Recognition of a Mixed Polar and Nonpolar Site by a Minibinder

A surface that mixes hydrocarbon with charge poses a problem for any partner: nonpolar groups gain from being buried, while charged groups give up their water only at a price. The site studied here, on citrate lyase holo-[acyl-carrier protein] synthase from Lactobacillales, set leucine, methionine and proline among arginine, lysine and glutamate. A 65-residue minibinder was varied against it, each round starting from the best design so far, called the reference. All structures and outcomes were computed predictions, untested by experiment.

Target sequence: MSNYFQGKAVTLPEMLASREKRAALQHELLMKYPNASLLSATMNIPGPVKNTPALEKPFISLVETVRKELKDFFIIETNYFSRKTGLEFFLLAEISPELLKRKMVEIEEKHPQGRLVDLDVLWLDNNLLQSISRQDLGFPARRCLICSKDAKICGRARTHTIEEMQAKIASIIEQGKE

Starting binder: MTEEEKEYIRELLKKSPSAIAKLYKEYGLEELFDPETFDIKFSDDPEKRKKQKEIYDVAKDEFYI

In the first round, the predicted outcome of F63->V/Y64->W for engagement of the target was an improvement. The starting binder had no reliable placement. Now V63, on its third helix, lay against target M15 and R19, while W64, in the following loop, covered target N44, I45, P46 and M165. Their backbone made hydrogen bonds to target G47 and K50. The broad indole plausibly suited this largely nonpolar patch, though either substitution could have helped. Both were kept.

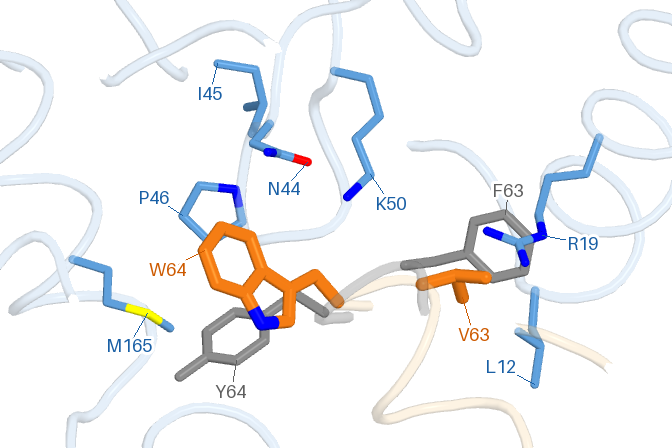
F63->V/Y64->W near target R19, P46, K50 and M165, with old side chains gray, new ones orange and target residues blue. Only one of the repeated predictions is pictured each time, with dashes for its possible hydrogen bonds; some don't hold up in repeat predictions, and the text doesn't count them.

The next change was S18->G/V63->L, and predicted binding improved greatly. L63 retained the contact with target R19 and the backbone bond to target K50, while G18, like the serine, only grazed the surface. Nearby, binder S16 gained a backbone hydrogen bond to target R19, and binder P17 settled against the same arginine. Glycine may have let this loop bend into a better fit, but its share could not be separated from leucine's. Both were carried forward.

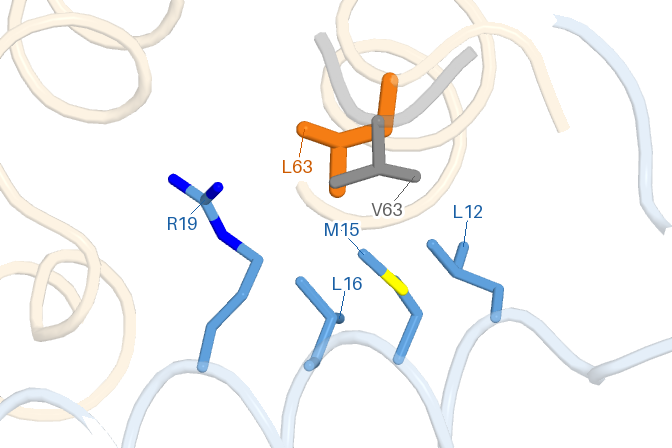
V63->L beside target L12, M15, L16 and R19.

The variant K14->R/K60->R was predicted to bind more tightly than the reference, and replaced it. R60 rested on target L12, which the lysine had scarcely reached. R14 lay against target K152, although its positive charge was close to both that lysine and target R156, and binder E11 lost its salt bridge to the latter. Added packing may have outweighed the electrostatic cost.

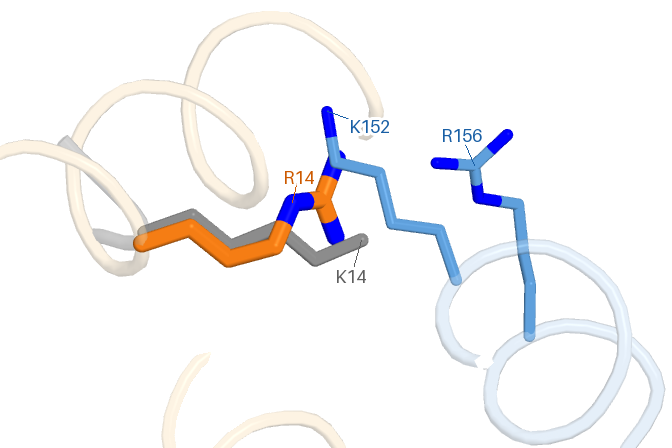
K14->R beside target K152 and R156.

For R14->K/F38->N, the modelled interface bound far worse, and no dependable pose remained. Binder F38 had spread from a loop across A17, E20, K21 and A24 of a target helix. Since earlier references had docked with K14, the likelier cause was replacing that ring with a small polar amide.

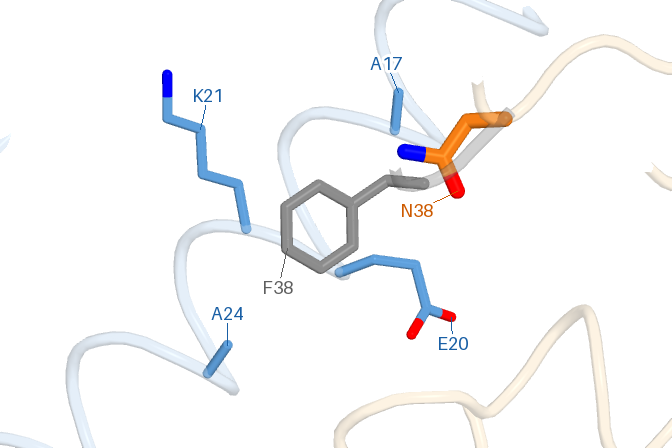
F38->N beside target A17, E20, K21 and A24.

The computed outcome of E7->Q/A59->I was a large loss. Glutamine gave up the first helix's salt bridge to target R156, while I59, like alanine, only brushed target L12 and L16. The binder shifted, and its L13 and S16 lost their backbone bonds to target R19. The branched isoleucine may have fitted poorly, but the contacts did not establish what caused the shift.

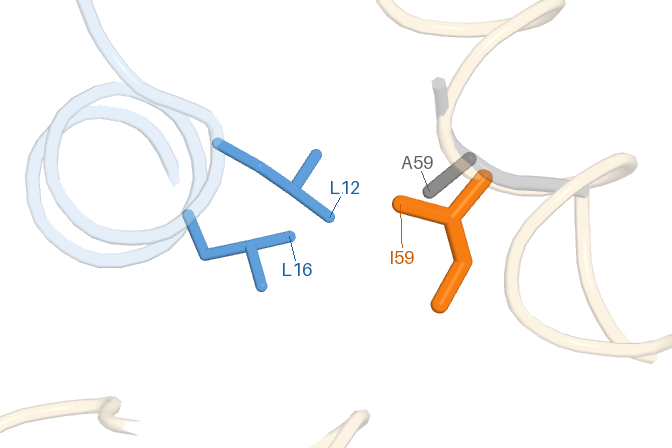
A59->I beside target L12 and L16.

The binder next received L63->F/W64->Y, and predicted binding declined steeply. F63 reached target L12, M15 and L16 as well as R19. Y64 held on to target P46 and G47 but lost target M165, and binder P17 came away from target R19. Touching more residues at one position did not ensure a better interface overall.

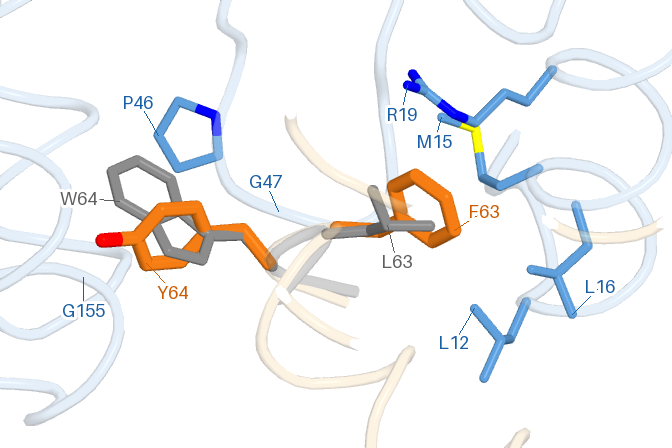
L63->F/W64->Y near target L12, M15, L16, R19, P46 and G47.

The variant R14->W/L63->W was expected to bind much more loosely than the reference. W14 still met target K152 without the charge repulsion, and binder E11 and E62 gained salt bridges to target R156. W63 covered the same residues as phenylalanine had, but lost the backbone bond to target K50. Excess bulk at 63 was a reasonable suspect, although most contact changes looked favorable.

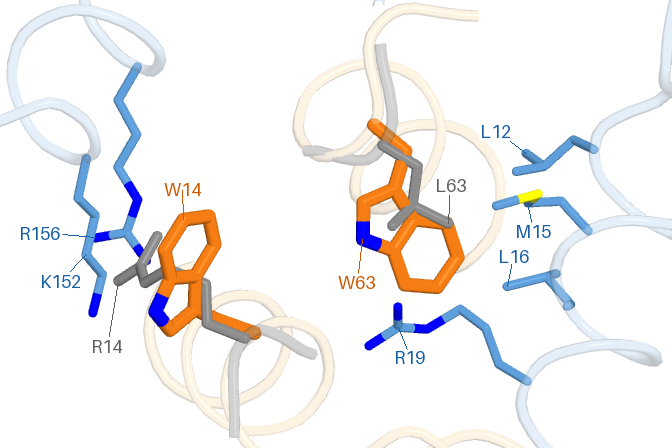
R14->W/L63->W near target L12, M15, L16, R19, K152 and R156.

With A19->H/L63->V, the interface was predicted to bind far worse. H19, on the binder's second helix, preserved a backbone bond to target E20, and V63 resumed its earlier contacts with target M15, R19 and K50. These contacts did not explain the decline, though it agreed with the second round in suggesting a preference for leucine over valine.

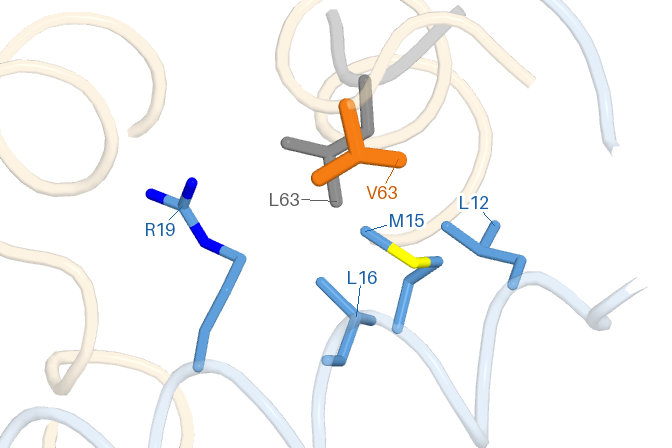
L63->V beside target L12, M15, L16 and R19.

The modelled result of L13->E/F38->R was a heavy loss of engagement. The binder adopted a different pose, in which neither new residue held a lasting contact. Gone were the backbone bond from position 13 to target R19 and the ring's packing on the target helix. Placing charges at two hydrophobic positions may have disturbed the binder's own packing as well as the interface.

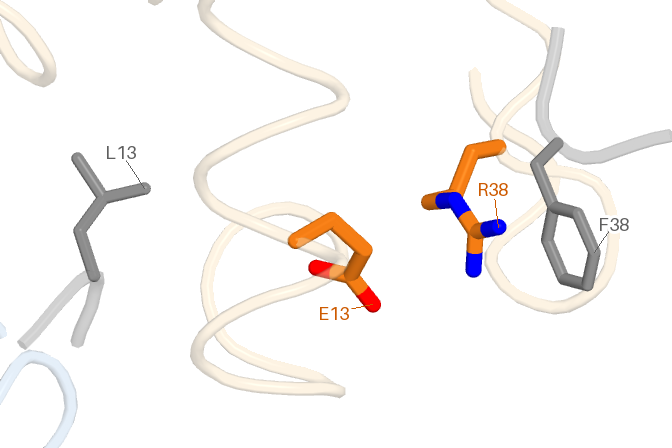
L13->E/F38->R, with the old binder superimposed on the new pose.

Another round introduced E7->R/F38->L, with a sharp decline in predicted binding. R7 could not form glutamate's salt bridge to target R156. L38 still touched target A17, E20 and K21 but fell short of A24, and binder S16 lost its bond to target R19. Hydrophobicity alone seemed insufficient at 38, although the charge reversal clouded that inference.

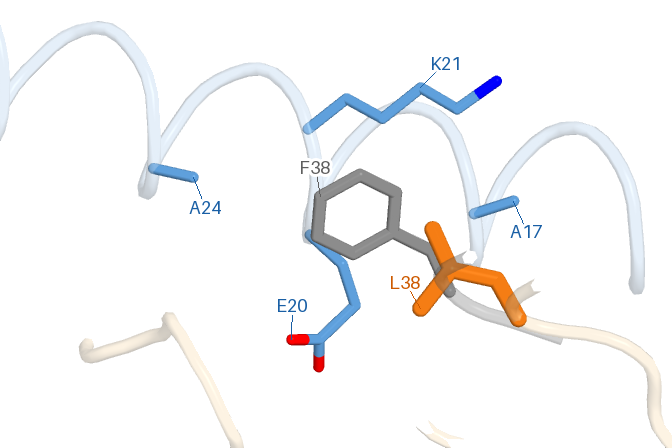
F38->L beside target A17, E20, K21 and A24.

The variant Y24->F/W64->M was computed to bind more tightly than the reference. Position 24, on the second helix, had no persistent target contact before or after. M64 preserved the packing on target P46 and M165 and the backbone bond to target G47. Binder D61 gained contact with target R158, while some packing elsewhere lapsed. Flexible methionine may have fitted the patch more easily, or F24 may have helped the fold. Both entered the reference.

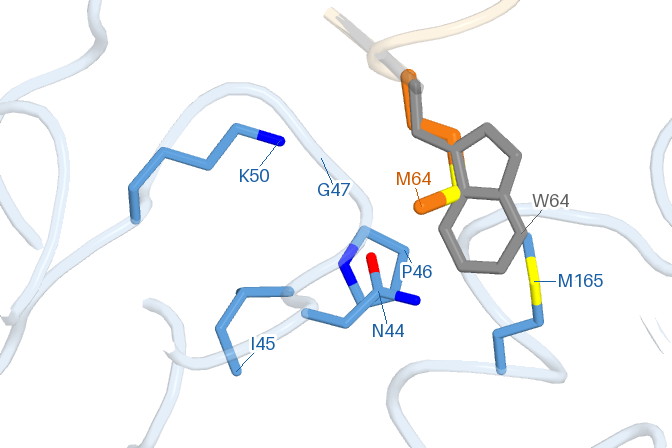
W64->M near target N44, I45, P46, G47, K50 and M165.

For F38->D/R60->N, modelled binding was far worse. N60 maintained contact with target L12, but D38 met only target A17, abandoning target E20, K21 and A24. The bond from binder S16 to target R19 also disappeared. A short carboxylate was probably a poor replacement for a ring that had lain against a glutamate.

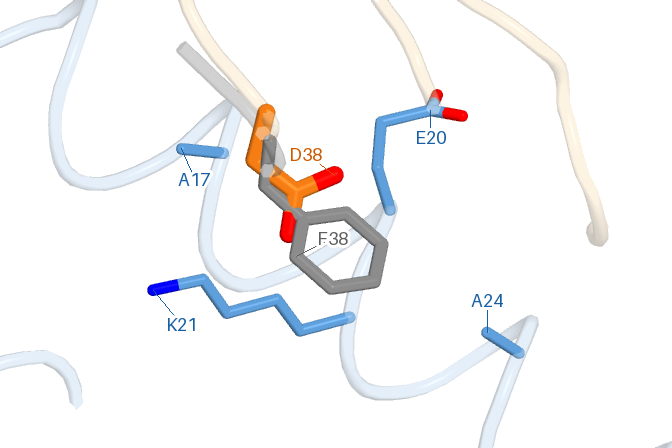
F38->D beside target A17, E20, K21 and A24.

The predicted outcome of F38->D/M64->R was a large loss. D38 merely skimmed the target helix. R64 kept the bond to target G47 and added one to the backbone of target H160, but left target P46 and brought positive charge near target R158. With aspartate again present, the arginine's own effect remained uncertain.

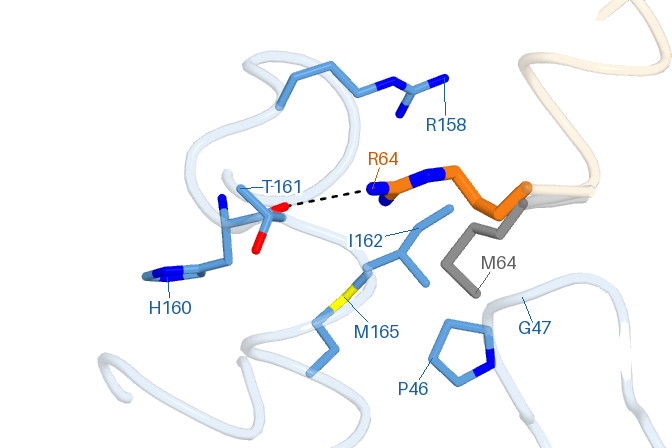
M64->R near target P46, G47, R158, H160 and M165.

The binder was then given P17->S/F38->G, and expected binding declined. S17 retained proline's contacts with target R19, R22 and A23 and added a hydrogen bond to target R22. G38, lacking a side chain, hardly reached target A17. The new polar contact apparently did not repay the missing ring.

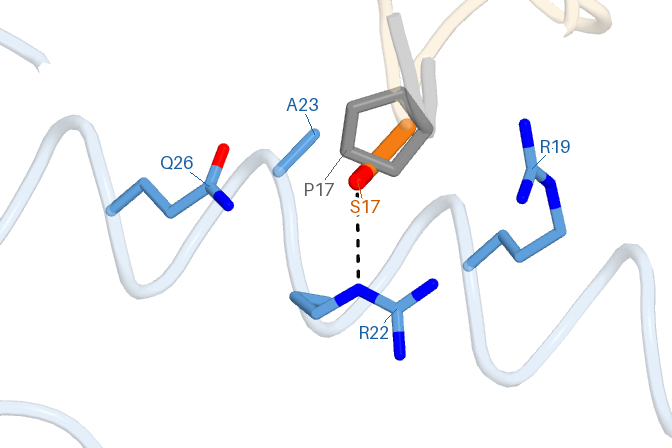
P17->S beside target R19, R22, A23 and Q26.

The variant E7->I/F42->M was predicted to be about on par with the reference, which was retained. I7 gave up the salt bridge to target R156, and loop position 42 made no sustained target contact with either side chain. The bridge therefore seemed dispensable, as ion pairs competing with water often are. This pointed toward the accompanying substitutions in the earlier losses involving E7.

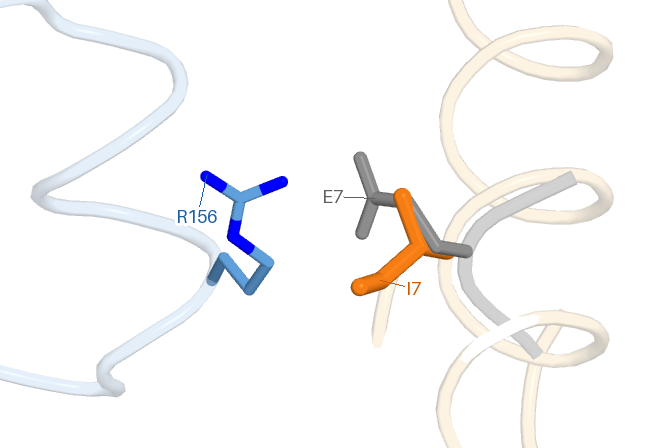
E7->I beside target R156.

For I20->M/F38->W, the computed interface bound far worse. M20 reproduced isoleucine's contacts with target L16 and E20. W38 lay over target L16, A17 and E20 and bonded to the backbone of that leucine, but left target K21 and A24. Binder I40 also lost contact with target L16, suggesting that the larger ring displaced useful packing.

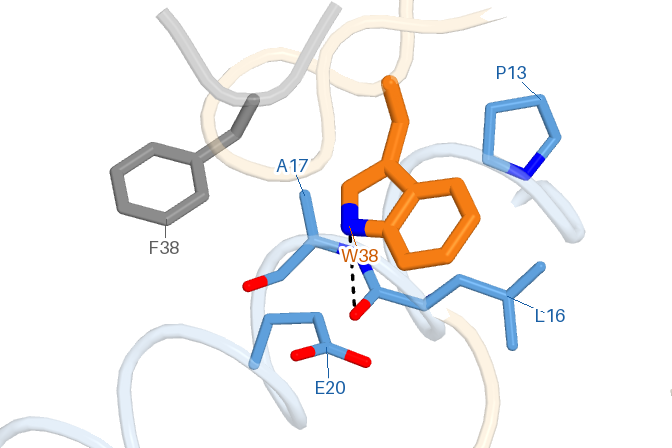
F38->W near target P13, L16, A17 and E20, with the old binder superimposed on the new pose.

The outcome of A19->Q/I40->V was a large loss in predicted engagement. Q19 made a backbone bond to target E20, but the shorter V40 no longer reached from its loop to target L16. That missing contact may have mattered, though both rounds that enlarged binder A19 had fared badly, leaving either explanation open.

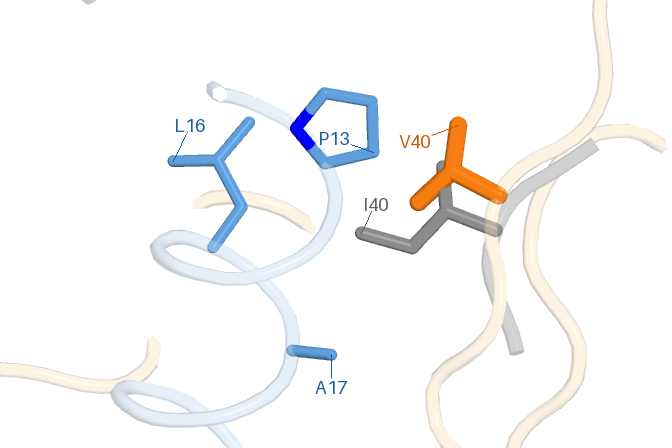
I40->V beside target P13, L16 and A17.

The best design was the reference established in the eleventh round, predicted to bind far better than the start and placed with confidence. Its net substitutions were K14->R/S18->G/Y24->F/K60->R/F63->L/Y64->M.

Final binder: MTEEEKEYIRELLRKSPGAIAKLFKEYGLEELFDPETFDIKFSDDPEKRKKQKEIYDVARDELMI

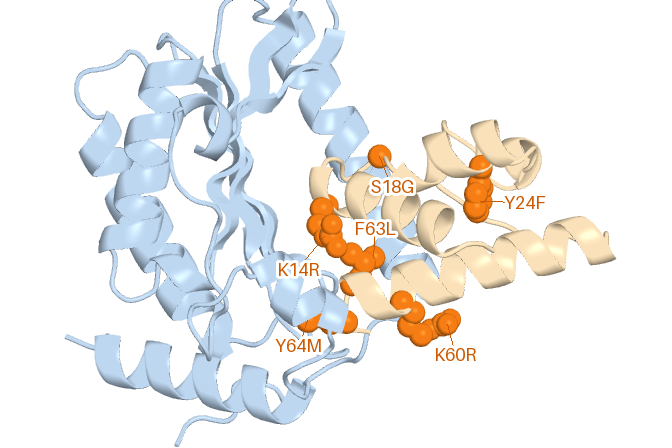
The final complex, with the target pale blue, the binder pale orange and side chains that differ from the start as orange spheres.

The predictions favored well-sized nonpolar side chains supported by backbone hydrogen bonds, although paired substitutions left each individual preference an inference. The binder did best with phenylalanine at 38 across target E20, K21 and A24, leucine at 63 against target R19, and methionine at 64 on target P46 and M165, where tryptophan also served. Binder I20, I40, Y56 and R60 covered the target leucines L12 and L16. Around a glycine at 18, the binder's backbone bonded to target R19 and E20, and near its C-terminus to target G47 and K50.

The models disfavored every variant that replaced binder F38, along with those that exchanged L63 for an aromatic residue or valine, put charge at 13 or 64, enlarged 19 or 59, or shortened 40. Extra salt bridges and hydrogen bonds did not rescue predicted binding when this fit was disturbed.